# Shaping a minibinder for a tetratricopeptide repeat protein

Our starting design is a helical minibinder of 89 residues, set against a tetratricopeptide repeat-containing protein from Flavobacterium caeni, possibly just one domain of it.

Target: MAGDLQNFPVLLAKIHLATAAIQTTQARYTDADKNYDAAWTILQRNQLEQSTIAAEALHGKGMVALQQRKYGLAETMFNQVLSFPLVDRYTKAST

Starting design: SELEELIKRVKESLKQQVDYLKSPGVDLVNLDRLLRQHEEYRELLKQPAPIADPEGKKEIREIIERTKKIEKRIRRRKREVRRRRRRRR

Folding the sequences together gives this model.
């Protein structure tokens, strides 16, 4: 029973990612960044920092940084996304 | 409990999505993302449903039904955005 509840942190992280994506398009960059960080923290605590979900979180933070004209930070984050072993062709093209 | 917190956070996310869908500035990329995320919500929420108490099971069913209703609105908004962009060229 307790083991089944461990899947809830992954769903919570995915909720944070969805919220942040909407907030980014609304130019709510501080809120979006907070949600991406929350997702990353959950994933890190669950040893998922090399997952596709974690790559999505980093890509999102890169987009937030890019929209704020923080080009050095955005480049750093996009480079980290490219190092993930399962990043597909679509994600690489959009960075 | 973790289930109660999860249900609370999903409900808050869905409310935010409804507010976004009421706005004039929706975009196709986010609309498509929401459709995919609803499928993920439903898939992951099915995992705790067998072990939830009766109230938790009811809330999970209500969330699933709400996502399907919101998806109809998402698809309507996608058609509106595509028609508007074609007329503007």
């Amino acid at each position: 029973m307790a083991g089944d509840l461990q899947n809830f942190p992954v769903l919570l992280a995915k909720i944070h990612l969805a919220t942040a994506a909407i907030q980014t398009t609304q130019a709510r960059y501080t809120d979006a960044d907070k949600n991406y960080d929350a997702a990353w923290t959950i994933l890190q605590r669950n040893q998922l920092e090399q997952s596709t979900i974690a790559a999505e979180a980093l890509h999102g933070k890169g987009m937030v940084a890019l929209q704020q004209r923080k080009y050095g930070l955005a480049e750093t984050m996009f480079n980290q996304v490219l190092s993930f072993p399962l990043v597909d062709r679509y994600t690489k093209a959009s960075t | 409990s973790e289930l109660e917190e999860l249900i609370k956070r999903v409900k808050e996310s869905l409310k935010q999505q409804v507010d976004y869908l009421k706005s004039p500035g929706v975009d196709l990329v986010n609309l498509d993302r929401l459709l995919r995320q609803h499928e993920e919500y439903r898939e992951l929420l099915k995992q705790p449903a067998p072990i939830a108490d009766p109230e938790g099971k009811k809330e999970i069913r209500e969330i699933i039904e709400r996502t399907k209703k919101i998806e109809k609105r998402i698809r309507r908004r996608k058609r509106e955005v595509r028609r508007r962009r074609r007329r503007r060229r």

The binder lays two helices along a largely hydrophobic helical face. Its first helix covers target F8, L11, L12, I15 and I22, while its second runs from target T25 back to L11. The following loop reaches target N7 and F8.

All structures and binding effects here are computed, not measured, and may be mistaken. Each variant is compared with the reference, the best design so far.

## L34K

What does L34K do to predicted binding? Negative. Binder L34, in the second helix, rests against target I22, and with lysine there the binder has no reliable placement. A charged side chain probably makes a poor partner for isoleucine.

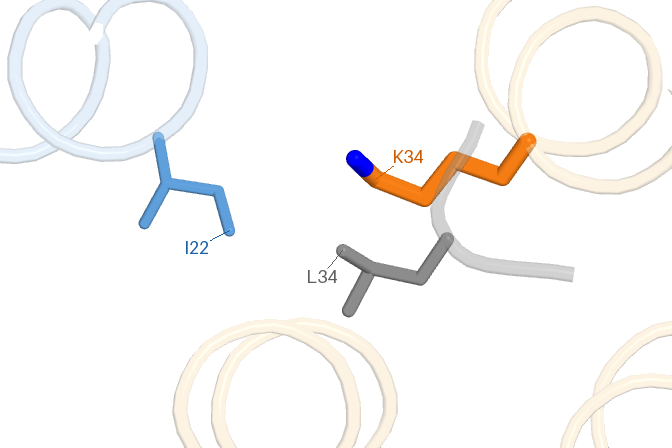
L34K beside target I22, with the old side chain gray, the new one orange and target residues blue. Here and below, any dashes link polar atoms that lie close in one sampled model; the description keeps to bonds found in a majority of the models.

## N30W

Does the N30W variant hold the target as well as before? No, its predicted hold is far weaker. Binder N30, in the second helix, touches target T25. Tryptophan leaves the binding position uncertain, perhaps because its rings need too much room.

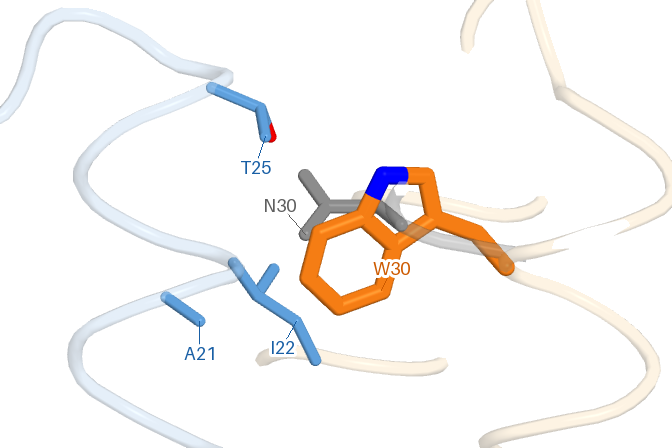
N30W with target A21, I22 and T25.

## E2A and R33Q

Are E2A and R33Q bad news for binding? Yes, predicted binding suffers greatly. Binder E2, in the first helix, lies against target F8, and R33, in the second, grazes target A21. The variant yields no dependable arrangement, and we cannot separate the two effects.

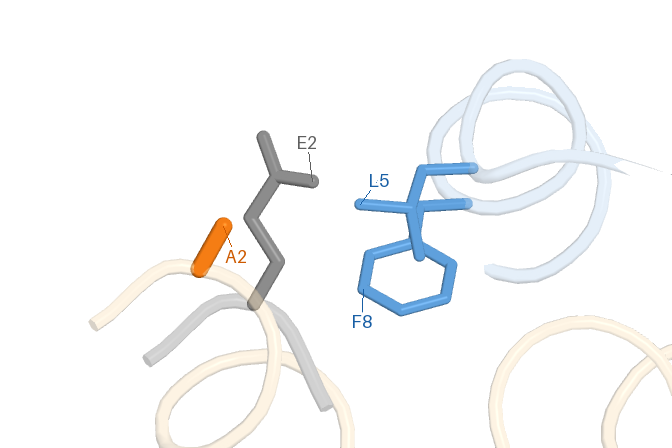
E2A with target L5 and F8.

## Q16E

What is the predicted effect of Q16E? Positive. Binder Q16, in the first helix, only brushes target T19, Q23 and R28, and glutamate brushes just T19. Elsewhere, binder N30 gains target I22, while binder Q47 loses its hydrogen bond to target N7. An acid might suit the neighborhood of R28, but no salt bridge appears, so the contacts leave the gain unexplained. This variant becomes the reference.

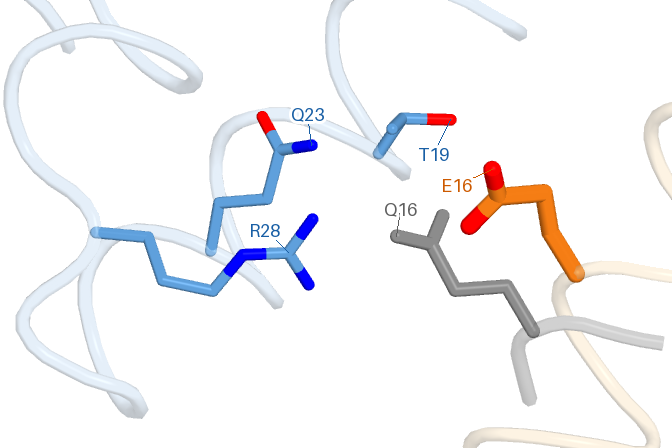
Q16E with target T19, Q23 and R28.

## Y41V

Does the Y41V variant keep its grip? Yes, and the predicted grip is far better. Binder Y41, in the second helix, covers target L11 and I15, whereas valine meets only L11. Binder E16 settles against target T19, although binder N30 and E40 lose contact with target I22 and K14, respectively. A compact hydrophobic group may let the helices sit more comfortably than a bulky ring does. The reference now carries Q16E and Y41V.

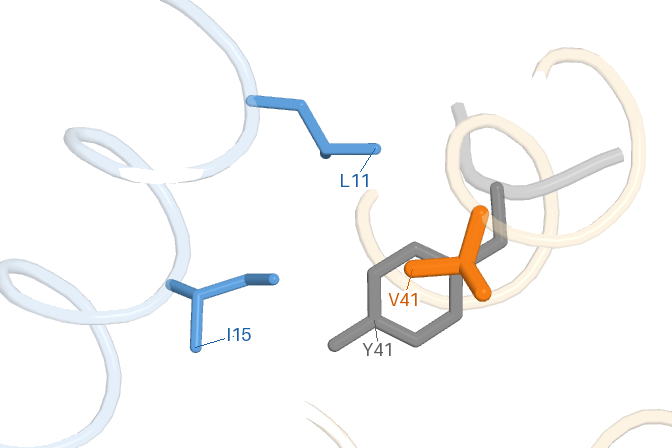
Y41V with target L11 and I15.

## L6Y and Q37D

Do L6Y and Q37D spell trouble? No, predicted binding rises. In the binder's first helix, L6 touches target F8, L11 and L12; tyrosine keeps F8 and trades the leucines for I42. In the second helix, Q37 lies against target I15; aspartate instead meets A18 and forms a salt bridge with K14.

The binder shifts, bringing its I7 onto target L12 and its V10 onto L12 and I15. The ring's reach and the charge pair could each help, but neither is tested alone. Both replacements join the reference.

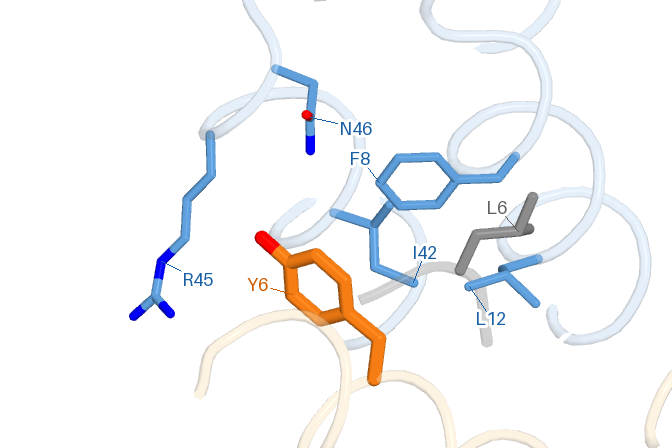
L6Y with target F8, L12, I42, R45 and N46, the old binder overlaid on the new pose.

## L14E and N30D

How do L14E and N30D affect predicted binding? Very negatively. Binder L14, in the first helix, rests on target I15, while glutamate finds no lasting partner. In the second helix, D30 keeps N30's hydrogen bond to target T25 but loses I22, and the binder moves. Acids probably suit these isoleucines poorly, though either replacement could be responsible.

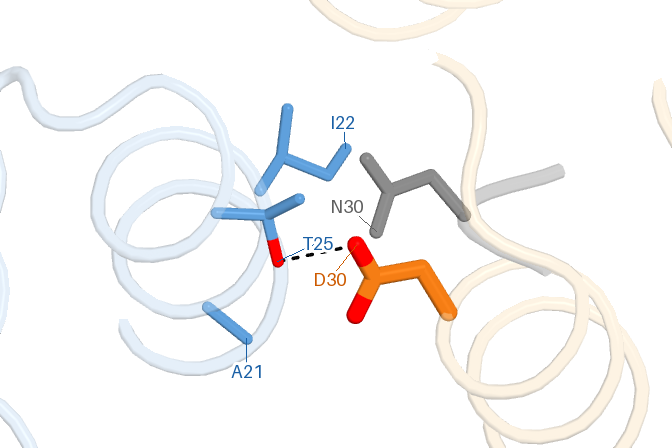
N30D with target A21, I22 and T25.

## R9Y

Does the R9Y variant hold on as well as the reference? No, far less well, by prediction. Binder R9, in the first helix, skims target H16 and K34. Tyrosine leans on target L12 and H16 and hydrogen bonds to H16 and N35. Yet the binder shifts: its Y6 leaves target I42, and its I7 and V10 leave L12. The local gains seem to cost a better overall fit.

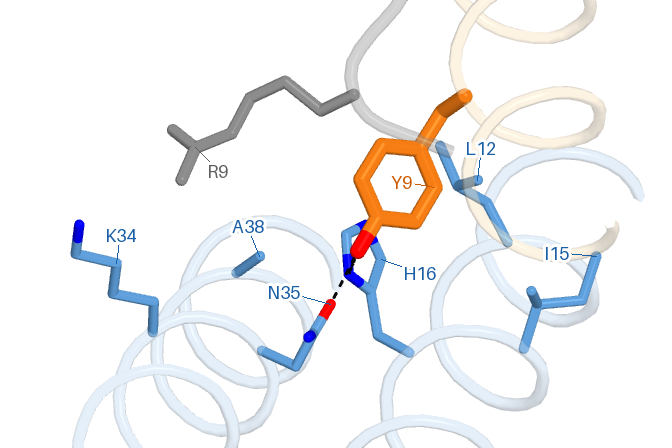
R9Y with target L12, I15, H16, K34, N35 and A38.

## E16L and A49Y

Is pairing E16L with A49Y bad news? Yes, predicted binding falls sharply. In the current reference, first-helix E16 hydrogen bonds to target Q23 and N35. Leucine cannot do this and simply touches T19. In the binder's loop, A49 grazes target N7, while tyrosine makes no consistent contact. The binder also shifts. The lost hydrogen bonds are a plausible cause, but the loop change may contribute.

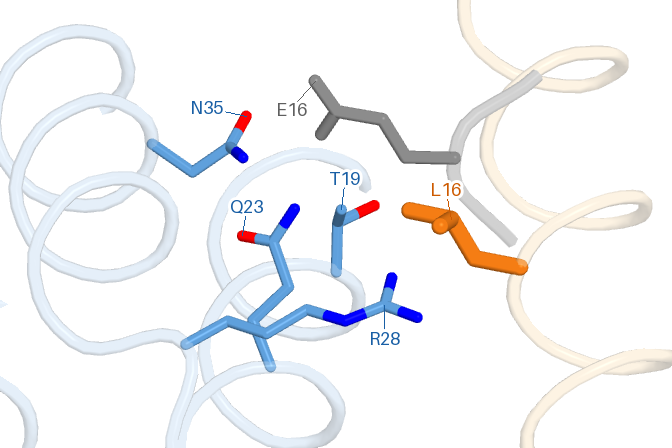
E16L with target T19, Q23, R28 and N35.

## L14F

What does L14F mean for predicted binding? A large loss. Phenylalanine in the first helix still meets target I15, as leucine does, but the binder moves, pulling its Y6 off target I42 and its I7 off L12. Hydrophobicity alone seems insufficient here, and leucine's size and shape probably matter too.

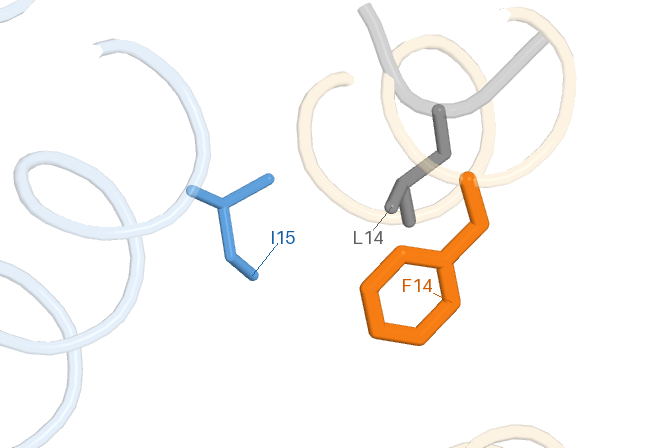
L14F with target I15.

## E40R

Does the E40R variant bind as well as before? No, it is predicted to bind far less well. Binder E40, in the second helix, forms a salt bridge with target K14. Arginine still lies against that lysine but puts positive charge beside positive charge, likely turning attraction into repulsion. Binder E16 also loses its hydrogen bonds to target Q23 and N35.

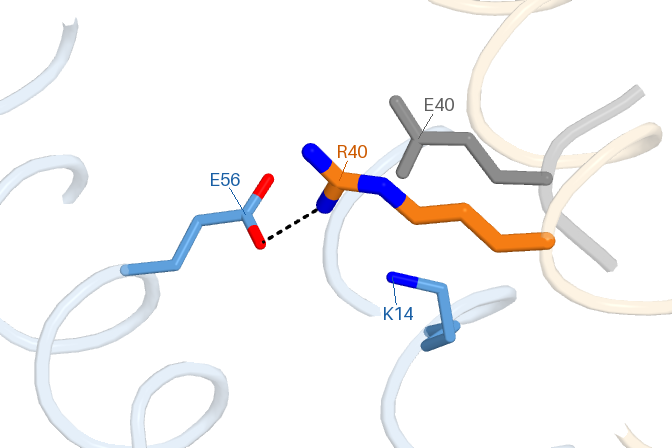
E40R with target K14 and E56.

## P50E

Does P50E hurt? Yes, predicted binding suffers badly. Neither proline nor glutamate at this loop position keeps contact with the target, so direct contacts cannot explain it. The binder nevertheless shifts, losing its Y6 contact with target I42. Proline restricts the backbone and may hold the loop in a useful shape.

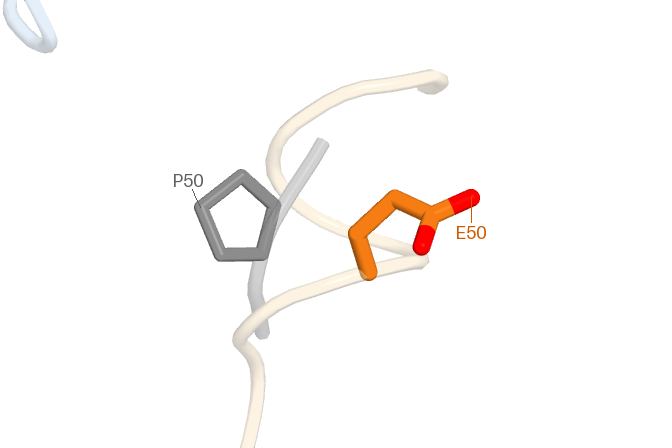
P50E, with the old binder overlaid on the new pose and no target residue near enough to draw.

## L44K

What is the modelled effect of L44K? Strongly negative. Binder L44, in the second helix, touches target V10, while lysine lies against L11 instead. Farther away, binder I7 loses target L12 and binder S13 loses a hydrogen bond to T19. This hydrophobic patch probably accommodates leucine better than a charged group.

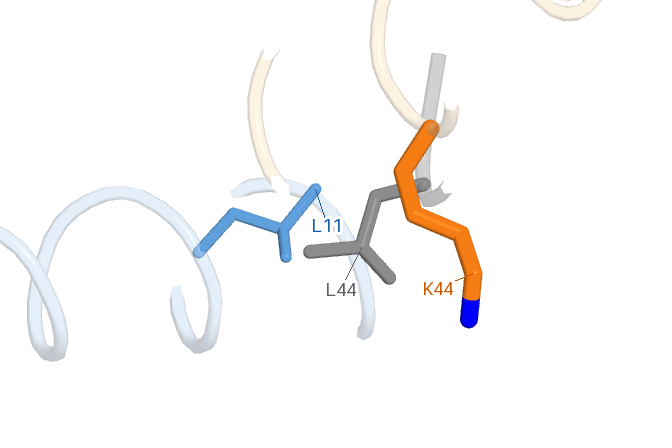
L44K with target L11, the old binder overlaid on the new pose.

## Y20Q

Does the Y20Q variant stay on as firmly? No, its computed hold is much weaker. Binder Y20, in the first helix, spans target I22 and Q26. Glutamine instead touches Q23 and hydrogen bonds to R28 as the binder shifts. That bond apparently cannot replace a broad ring covering I22.

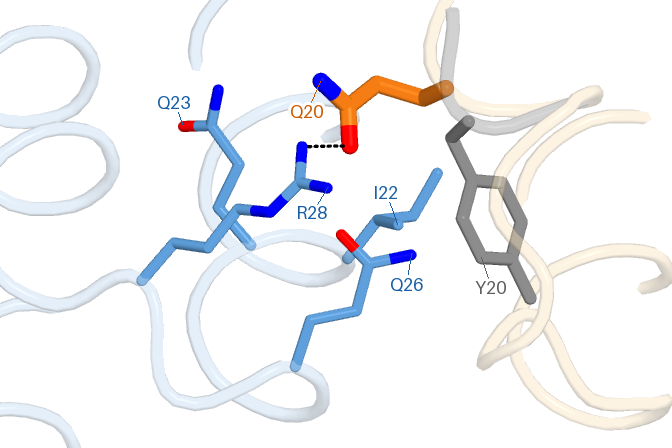
Y20Q with target I22, Q23, Q26 and R28.

## L34E and L44H

Are L34E and L44H bad news together? Yes, predicted binding drops steeply. These second-helix leucines cover target A18 and I22 from position 34 and target V10 from position 44. With both replaced, no trustworthy placement emerges. Their shares are unknown, but the result agrees with the lysine variants: both positions seem to prefer nonpolar side chains.

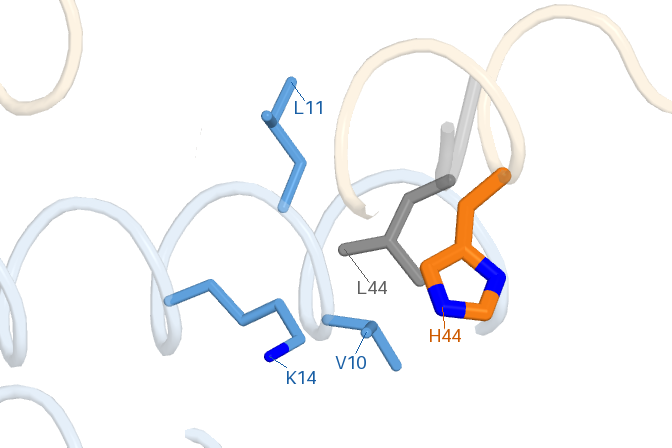
L44H with target V10, L11 and K14.

## E2Q and Y6G

How do E2Q and Y6G bear on predicted binding? Very negatively. In the reference's first helix, E2 forms a salt bridge with target R45, and Y6 touches target F8 and I42. The variant has no well-defined position on the target. Glutamine removes the charge, while glycine removes the ring and tends to loosen helices, so either could matter.

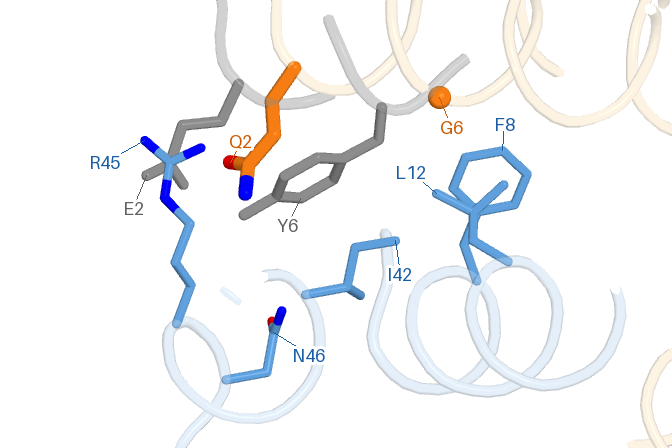
Y6G and E2Q with target F8, L12, I42, R45 and N46.

## I51L

Does the I51L variant hold on equally well? No, the prediction is far worse. Binder I51 reaches from the loop to target F8, but leucine keeps no stable contact, and the binder shifts. The two side chains are isomers, which suggests that the position of the branch matters here.

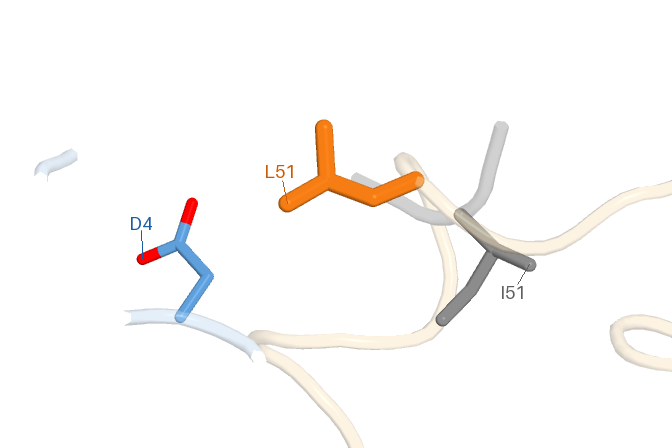
I51L with target D4, the old binder overlaid on the new pose.

## Y6F and R33V

Do Y6F and R33V cost anything? Yes, a great deal of predicted binding. In the first helix, F6 keeps Y6's contact with target F8 but exchanges I42 for L11 and L12, the partners of the original leucine. In the second, R33 rests on target A21, whereas valine only grazes A18. The binder shifts, and its V10 leaves target L12 and I15. Tyrosine's hydroxyl or arginine's length may matter, but this pair cannot tell us which.

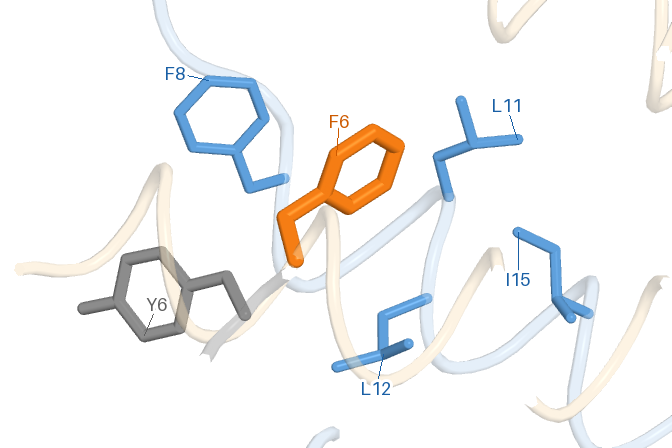
Y6F with target F8, L11, L12 and I15, the old binder overlaid on the new pose.

## Q17F and V41A

What do Q17F and V41A do to predicted binding? They lower it greatly. First-helix Q17 hydrogen bonds to target T19 and the backbone of I15. Phenylalanine gives up those bonds to lie across I15, A18, T19 and I22. Second-helix V41 touches target L11 and K14, while alanine scarcely reaches L11. The binder shifts, and lost hydrogen bonds, added bulk or an underfilled position 41 could each contribute.

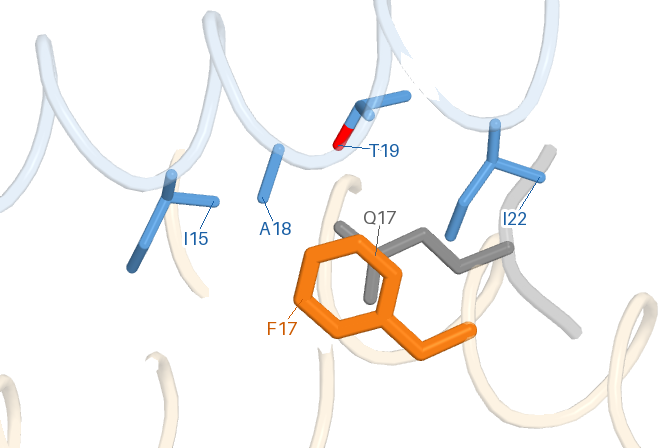
Q17F with target I15, A18, T19 and I22.

## What this target wants

The best design carries L6Y, Q16E, Q37D and Y41V. Its predicted binding is far better than the starting design's, and its interface is modelled with confidence.

Final design: SELEEYIKRVKESLKEQVDYLKSPGVDLVNLDRLLRDHEEVRELLKQPAPIADPEGKKEIREIIERTKKIEKRIRRRKREVRRRRRRRR

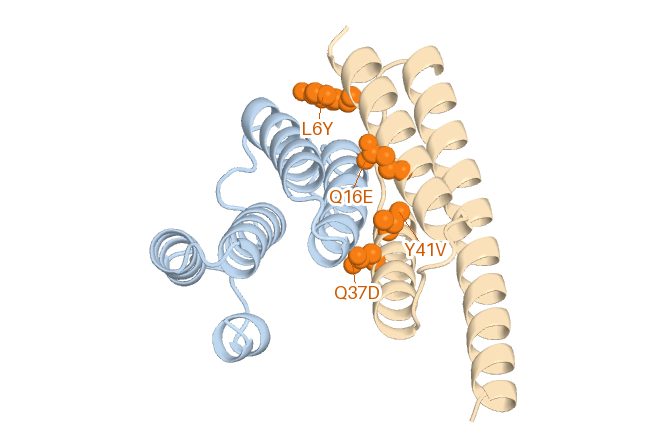
The final complex, with the target pale blue, the binder pale orange and side chains that differ from the start as orange spheres.

The predictions favor closely fitted hydrophobic side chains along the target's helical face. Binder Y6 and I51 meet target F8, with Y6 also reaching I42. Binder I7, V10 and L14 cover target L12 and I15, while Y20 and L34 cover I22. At the target's V10 and L11, the favored partners are leucine at binder position 44 and valine, rather than tyrosine, at 41.

Around that core, the favored design places acids opposite positive charges: binder D37 and E40 at target K14, and E2 at R45. Binder S13, E16, Q17 and N30 supply hydrogen bonds to target T19, Q23, T25 and N35.

The predictions argue against charge at binder positions 34 and 44, a positive residue facing target K14, and the aromatic replacements tried at 9, 14 and 30. They also favor keeping loop residues P50 and I51. A new contact is no guarantee of progress, since it often comes with a shift that pulls binder Y6 off target I42 and binder I7 off target L12.